User: How can a small protein grip a site where exposed nonpolar side chains and a strand's backbone lie among charged residues? My target is small ribosomal subunit protein bS6.

Target sequence: MNHYENIVIIDADVGQDDKKALMERLEEQMNRRNGVLIELDDWGTRKLAYEIGKKRQGQYVRIDFCGNGEVVSAMERTLVHDQRVLRFMTIRLEENVDAESLKAAKEPQQAAAESPAETDTSEAEATQTPQAAAVPEEQAEPAAEEKE

Starting 65-residue minibinder: GYYEIDLRGAKSLEEAMEMFEAAIAEIKREGGPARVIVNLPKGMDPRDREALMLAMLDRYIKEFP

Predicted starting complex, target first:
Amino acid sequence: MNHYENIVIIDADVGQDDKKALMERLEEQMNRRNGVLIELDDWGTRKLAYEIGKKRQGQYVRIDFCGNGEVVSAMERTLVHDQRVLRFMTIRLEENVDAESLKAAKEPQQAAAESPAETDTSEAEATQTPQAAAVPEEQAEPAAEEKE
Amino acid sequence: GYYEIDLRGAKSLEEAMEMFEAAIAEIKREGGPARVIVNLPKGMDPRDREALMLAMLDRYIKEFP
């Protein structure tokens, strides 16, 4: 199982609901093939350095996941066939990884996701850093309505 | 088919981009475009990795419009 990253450029005119649906479809494709989503990181709308089909902007999303070649192929096929996707690129970060360890290392940084079930209960304002595994941040945040 | 681009031997972001550009030129010579998978060095500073990924994607778009 390898650690991959897709960086995807989505048409800037695509609404948040449609973007979410595409991300959910990608996650479904990877889960069906024993892949694991590690993180979705939405970089928002950015200006393109070079036009794509007369588009001058796009929404950039970074998708961090684990899987084998079948997972990558399924995700790429989904992206290629979606007219809302302008371009994408696949990066291999590491081979032979433990997906659960990678996922656990990321959760503390995303603990702001109001997860009342997790020990971080409340999406603690764990907006901190790589000490996610070692640093017990303030886990008492009732609604991570952070603003930054 | 896909083309695998291995940047794990790069010693700097500049060298990584040079290696990427050379691979893209080879893909074009072979009749590209092609799907690519790029291997990055382990332990890159996340900020450097992000910059490299964006630069590579920009160049890929430029070369395969």

Expert: It has to replace surface water with well-matched contacts. This binder pairs its second strand with target Thr90 and Arg92 and lays its second helix across the sheet. All structures and outcomes here are computed, with no experiment behind them.

User: Each mutant is compared with the parent, the best design so far. Substitutions are in the binder, and the residues they touch are the target's. Take proline 46 to lysine with leucine 57 to methionine. The proline has no steady contact; the leucine touches Ile7, Ile9 and Met89. True or false: binding changes very little.

Expert: False; predicted binding improves, and this becomes the parent. Met57 adds Arg87 and Phe88, while Lys46 sits near like-charged Arg62 and Lys106. Methionine's flexible reach may help, but neither substitution is tested alone.

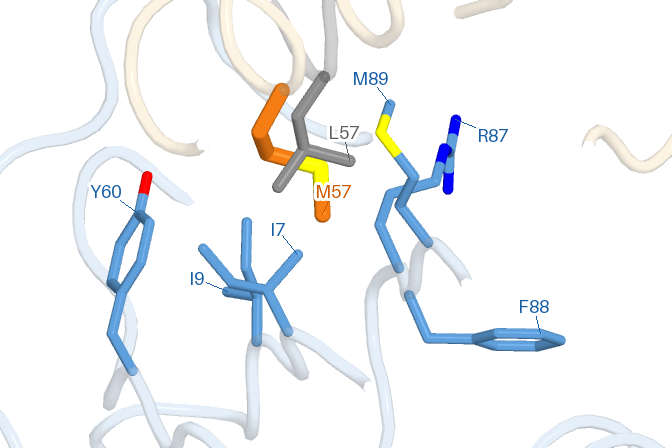
Leucine 57 to methionine, old side chain gray and new orange, with target Ile7, Ile9, Arg87, Phe88 and Met89 in blue. The close-ups each come from a single predicted structure, whose polar contacts are dashed; only those that persist from model to model count as bonds in the text.

User: Is arginine 35 to asparagine with arginine 49 to valine favourable or unfavourable? The first touches Phe88; the second touches Leu93 and salt-bridges Glu5.

Expert: Neither; it looks neutral in the model, so the parent stays. Asn35 adds Glu76, and Val49 loses the bridge. Less repulsion from target Arg62 and Lys106 may compensate.

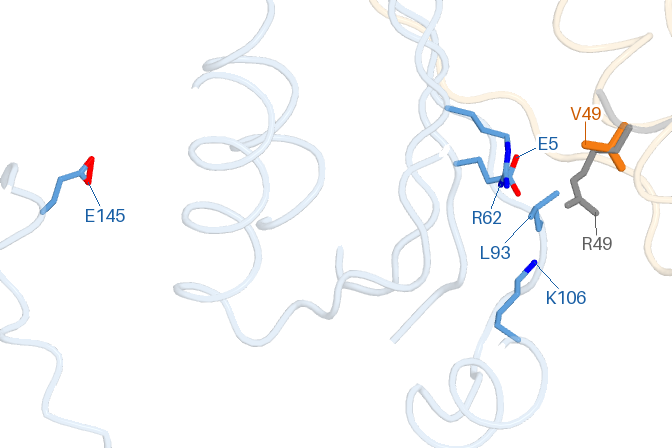
Arginine 49 to valine, with target Glu5, Arg62 and Leu93.

User: Does valine 38 to leucine with methionine 57 to glutamine improve or spoil binding? The valine meets Met89 from the paired strand; the methionine spans Ile7, Ile9 and Arg87 through Met89.

Expert: It spoils predicted binding badly. Leu38 adds Ile91, and Gln57 hydrogen-bonds to Ile7's backbone but loses Arg87 and Phe88. Binder Phe20 and Met56 leave Met89. Burying an amide or crowding the strand could be responsible.

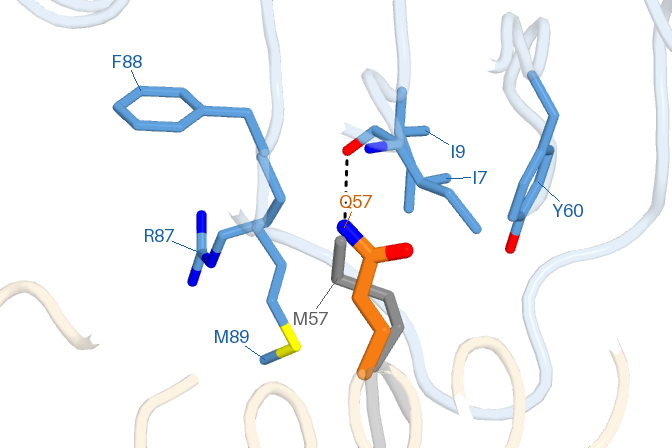
Methionine 57 to glutamine, with target Ile7, Ile9 and Met89.

User: Is tyrosine 60 to phenylalanine a favourable change? The tyrosine rests on Met89.

Expert: It is predicted to be neutral. Phe60 keeps that contact, suggesting the hydroxyl is dispensable.

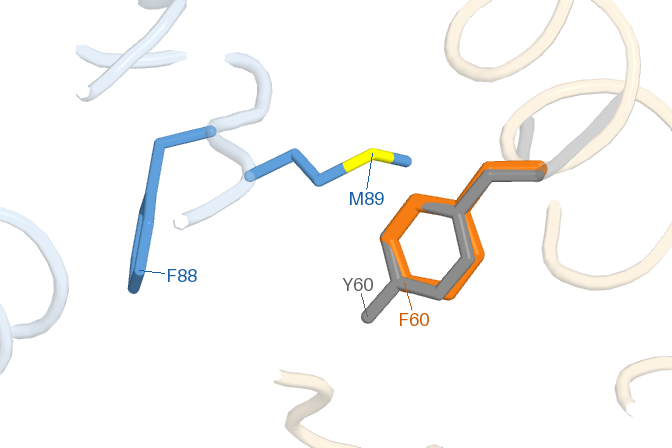
Tyrosine 60 to phenylalanine, with target Phe88 and Met89.

User: Can methionine 56 to phenylalanine be regarded as beneficial? The methionine touches Met89 and Ile91.

Expert: No, it is inconsequential in the model. Phe56 loses Ile91, while binder Val38 gains it and Val36 gains Met89, so packing seems merely redistributed.

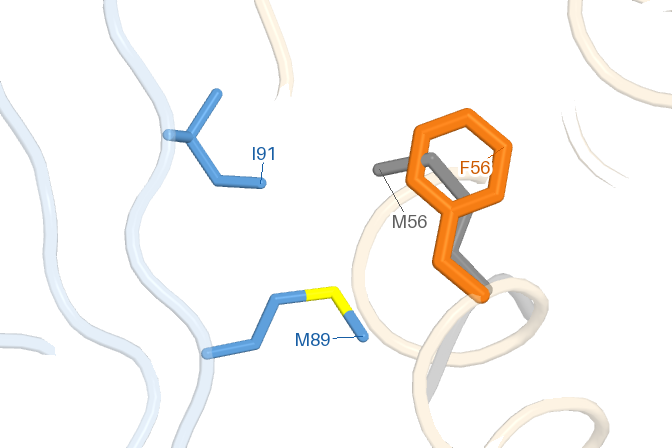
Methionine 56 to phenylalanine, with target Met89 and Ile91.

User: Evaluate lysine 42 to arginine with isoleucine 61 to valine: better, worse or equivalent? The lysine touches Glu94; the isoleucine, Tyr50 and Ile52.

Expert: Equivalent, as computed. Arg42 salt-bridges Glu94, and Val61 keeps both partners and adds Arg87. A loop salt bridge may gain little in competition with water.

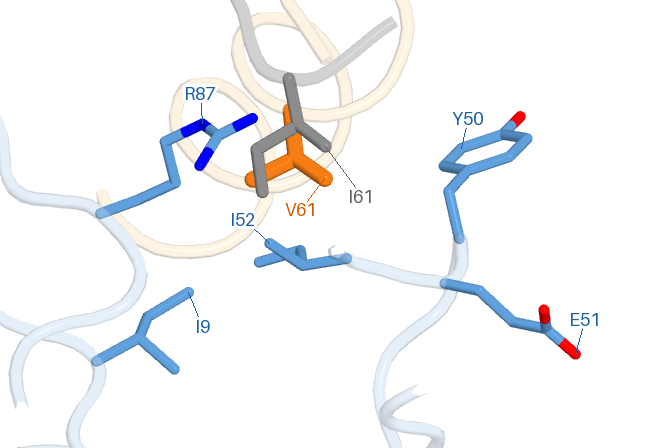
Isoleucine 61 to valine, with target Tyr50, Ile52 and Arg87.

User: True or false: isoleucine 37 to tyrosine with isoleucine 61 to phenylalanine changes little. The first lies against Thr90 and Arg92, the second against Tyr50 and Ile52.

Expert: False; predicted binding deteriorates sharply. Tyr37 only grazes Val72 and Thr90, and Phe61 trades Ile52 for Arg87 through Met89. One or both rings may be too bulky.

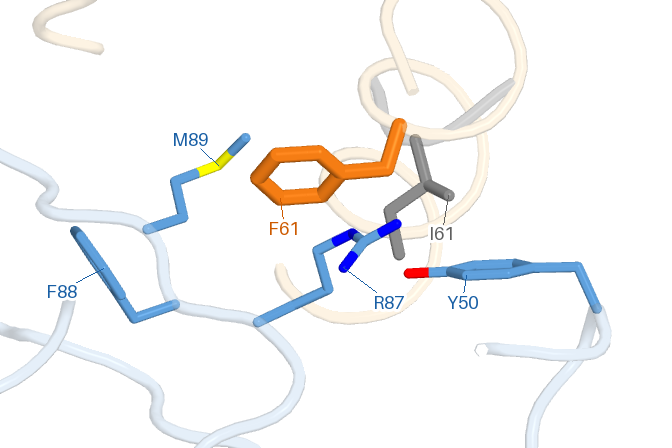
Isoleucine 61 to phenylalanine, the old binder overlaid on the new pose, with target Tyr50, Arg87 and Met89.

User: State whether arginine 35 to isoleucine with lysine 42 to alanine is favourable or unfavourable. The old residues touch Phe88 and Glu94, respectively.

Expert: Favourable in the prediction, and both carry forward. Ile35 touches Val80 and Phe88, while Ala42 has no steady partner. Binder Val36 gains a backbone hydrogen bond with Thr90, so strand-favouring isoleucine may extend the pairing, though the credit cannot be divided.

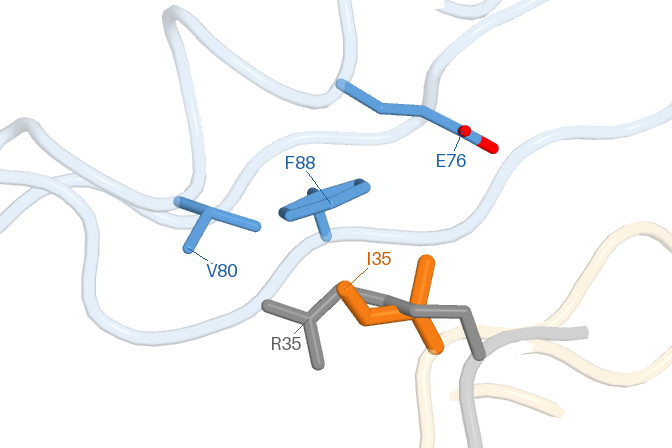
Arginine 35 to isoleucine, with target Glu76, Val80 and Phe88.

User: Does valine 36 to alanine with glutamate 50 to tyrosine improve or spoil binding? The valine meets Met89 and Thr90; the glutamate touches Trp43 and salt-bridges Arg62, near Asp41.

Expert: It seems to do neither in the model. Ala36 only brushes Thr90, while Tyr50 lies against Trp43 and hydrogen-bonds to Arg62. A loss and a gain may cancel.

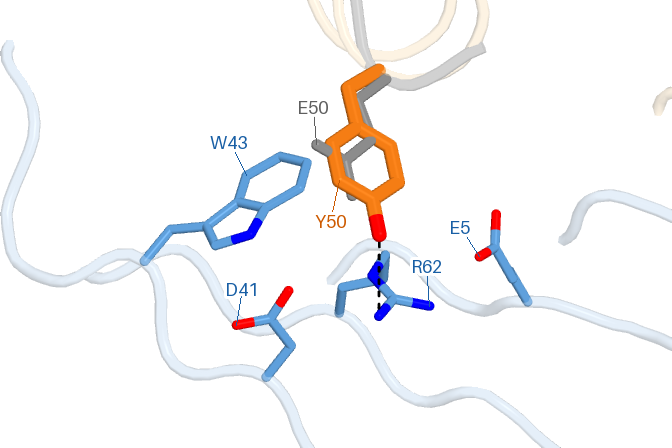
Glutamate 50 to tyrosine, with target Asp41, Trp43 and Arg62.

User: Is tyrosine 60 to phenylalanine with lysine 62 to glutamine favourable? The tyrosine touches Met89, the lysine Tyr50.

Expert: Neither favourable nor harmful, by prediction. Phe60 adds Arg87 and Gln62 hydrogen-bonds to Tyr50, perhaps offset by binder Pro65 losing its backbone bond to Arg87.

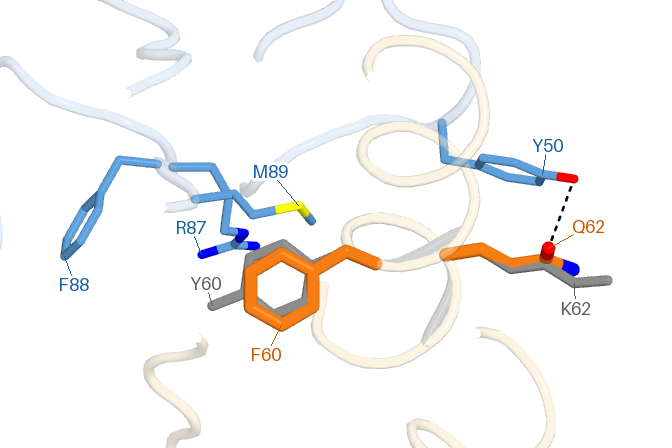
Tyrosine 60 to phenylalanine and lysine 62 to glutamine, with target Tyr50, Arg87 and Met89.

User: Is isoleucine 35 to histidine with valine 38 to threonine beneficial? The isoleucine covers Val80 and Phe88; the valine, Met89 and Ile91.

Expert: No, it is predicted to be strongly detrimental. His35 hydrogen-bonds to Glu76 and Thr38 keeps the backbone pairing, but both lose their packing. Polar groups probably suit these nonpolar patches poorly.

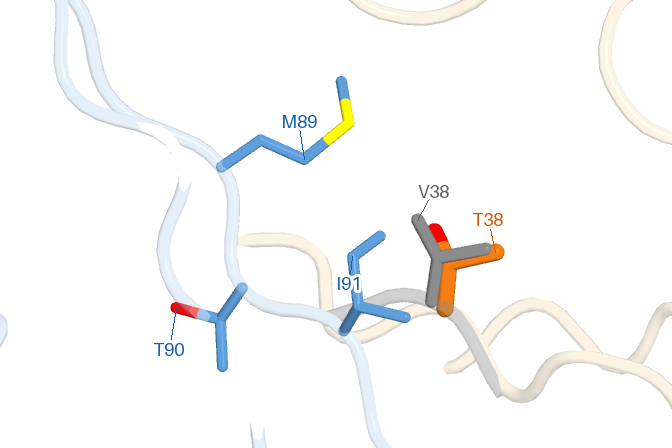
Valine 38 to threonine, with target Met89, Thr90 and Ile91.

User: Evaluate glutamate 50 to phenylalanine: better, worse or equivalent? The glutamate touches Trp43 and pairs with Arg62, close to Asp41.

Expert: A better predicted binder, and the new parent. Phe50 lies against Trp43 and Arg62. Aromatic packing and relief of repulsion from Asp41 plausibly outweigh the lost salt bridge.

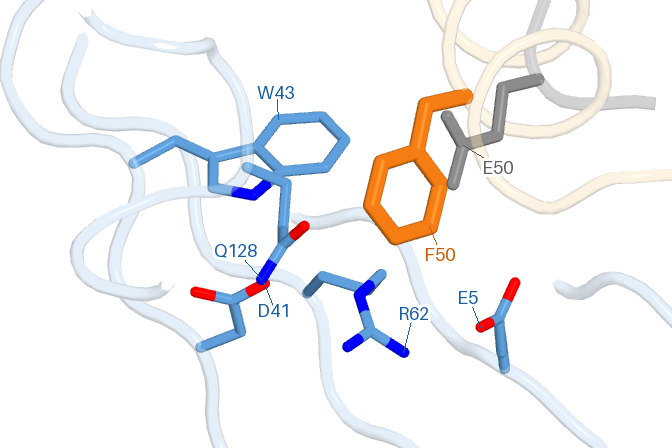
Glutamate 50 to phenylalanine, with target Asp41, Trp43 and Arg62.

User: True or false: isoleucine 61 to arginine, at the contact with Tyr50 and Ile52, changes little.

Expert: False; predicted binding deteriorates greatly. The mutant cannot be placed reliably, so its contacts are unknown. A long, charged side chain may fit this nonpolar spot badly.

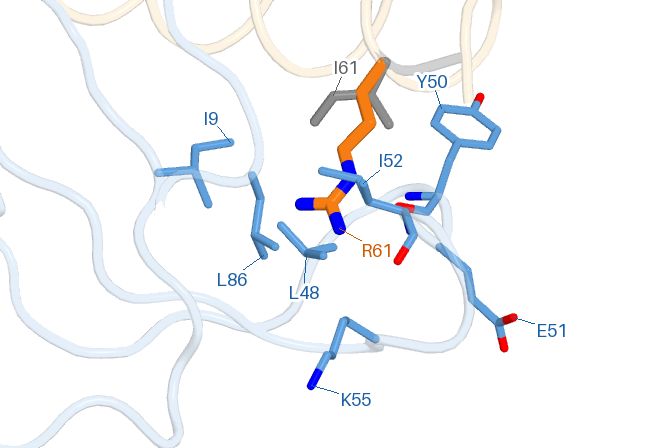
Isoleucine 61 to arginine, the mutant overlaid on the parent's pose, with target Tyr50 and Ile52.

User: Is tyrosine 2 to alanine with glutamate 4 to aspartate favourable or unfavourable? The tyrosine touches Glu76; the glutamate salt-bridges Arg92.

Expert: Neither, as modelled. Ala2 scarcely reaches Glu76 and Asp4 keeps the bridge, suggesting the ring contributes little.

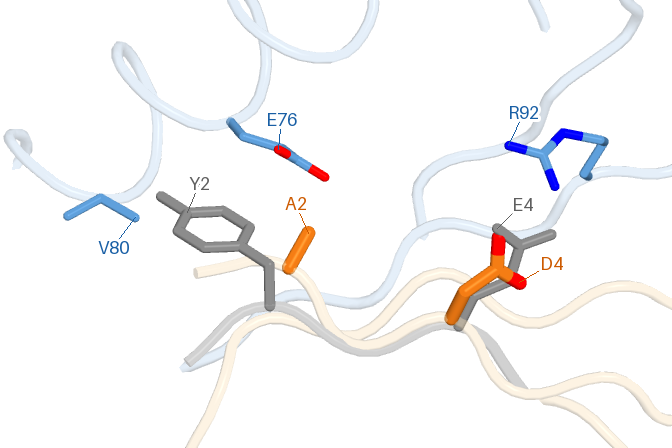
Tyrosine 2 to alanine and glutamate 4 to aspartate, with target Glu76 and Arg92.

User: Does glycine 31 to alanine improve or spoil binding? This loop glycine has no steady target contact.

Expert: It tends to spoil predicted binding. Ala31 has no partner either, so contacts do not explain this. The loop may need glycine's backbone freedom.

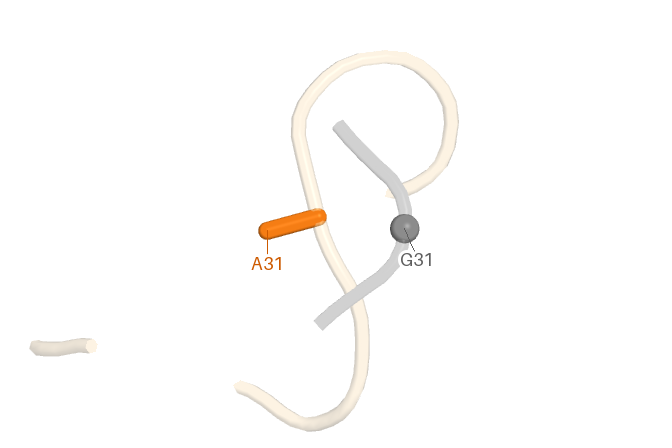
Glycine 31 to alanine, with no target residue near enough to draw.

User: Is valine 36 to isoleucine a favourable change? The valine touches Met89 and pairs with Thr90's backbone.

Expert: Yes, favourable in the model, and it carries forward. Ile36 keeps both contacts, while binder Ile37 gains Tyr4 and binder Tyr60 gains Arg87. The extra carbon may fill space beside target Met89.

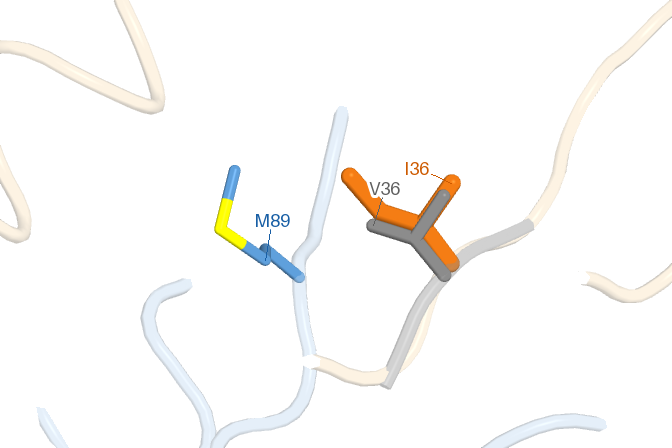
Valine 36 to isoleucine, with target Met89.

User: Can valine 38 to isoleucine with lysine 62 to glutamate be considered beneficial? The valine meets Met89 and Ile91, the lysine Tyr50.

Expert: No, the computed effect is severely detrimental. Both positions keep their partners and Glu62 adds a hydrogen bond to Tyr50, but binder Phe20 leaves Met89 and Tyr2 leaves Glu76. Crowding or charge reversal may matter; the contacts hardly explain so large a drop.

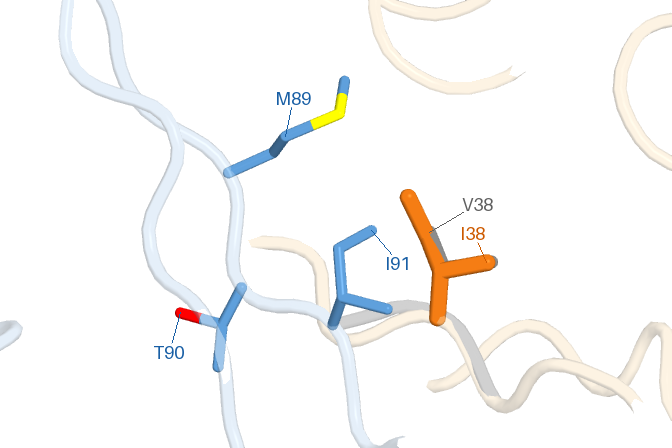
Valine 38 to isoleucine, with target Met89, Thr90 and Ile91.

User: Evaluate alanine 16 to methionine with phenylalanine 50 to aspartate. The alanine has no steady partner; the phenylalanine touches Trp43 and Arg62.

Expert: A worse predicted binder. Asp50 keeps Trp43 but loses Arg62 and sits near Glu5, whose bridge to binder Arg49 breaks. Repulsion and lost packing are plausible causes, though Met16, still without a target contact, could disturb the fold.

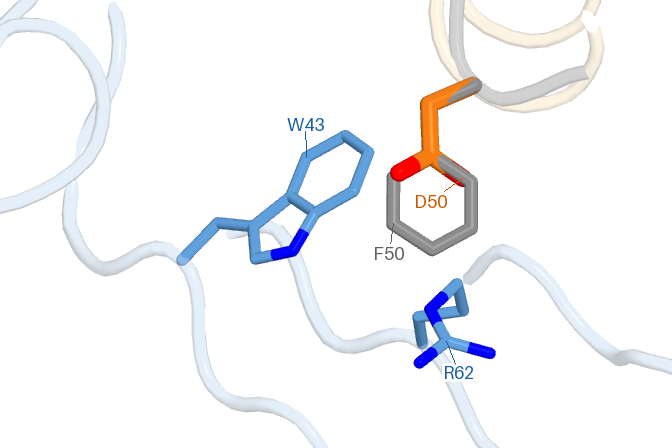
Phenylalanine 50 to aspartate, the old binder overlaid on the new pose, with target Trp43 and Arg62.

User: True or false: methionine 57 to tyrosine changes little. The methionine nestles among Ile7, Ile9 and Arg87 through Met89.

Expert: False; predicted binding deteriorates steeply. Tyr57 keeps those partners and hydrogen-bonds to the backbones of Ile7 and Met89, but binder Met53 loses Arg62. The rigid ring may keep the helix from seating well.

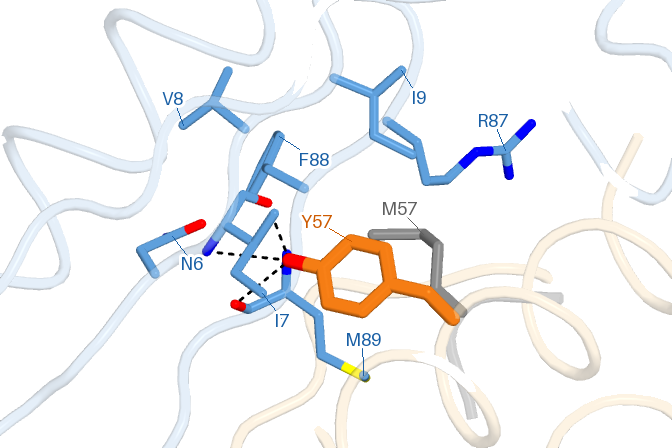
Methionine 57 to tyrosine, with target Ile7, Ile9 and Met89.

User: Which design is best overall?

Expert: The one carrying Ile35, Ile36, Ala42, Lys46, Phe50 and Met57. It is predicted to bind far better than the start, with a confidently modelled interface.

Its sequence: GYYEIDLRGAKSLEEAMEMFEAAIAEIKREGGPAIIIVNLPAGMDKRDRFALMLAMMDRYIKEFP

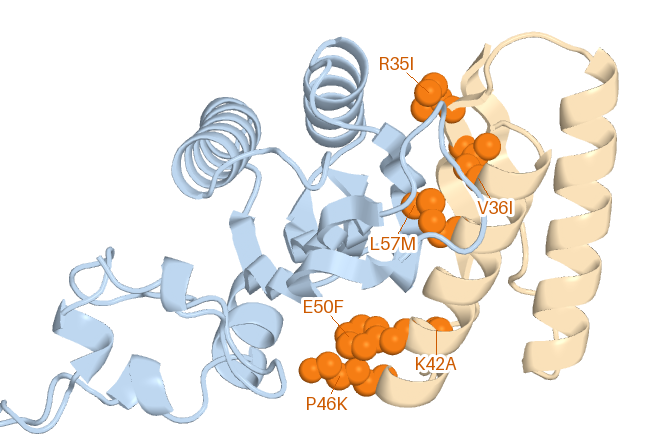
The final complex, target pale blue and binder pale orange, with side chains that differ from the start as orange spheres.

User: What does this target want from a binder?

Expert: The predictions favour a strand paired with target Thr90 and Arg92 and bearing branched nonpolar side chains: Ile35 against Val80 and Phe88, Ile36 against Met89, Ile37 against Thr90, and Val38 against Met89 and Ile91. On the binder's helix, they favour aromatic Phe50 against Trp43 and Arg62, flexible Met57 among Ile7, Ile9 and Met89, and a compact aliphatic residue at 61 against Tyr50 and Ile52.

They disfavour tyrosine at binder position 57, arginine at 61 and alanine at 31. Paired substitutions also warn, less certainly, against larger or polar residues at 38, rings at 37 or 61, aspartate at 50 and glutamine at 57. Overall, they reward well-fitted nonpolar packing more than added side-chain hydrogen bonds or salt bridges.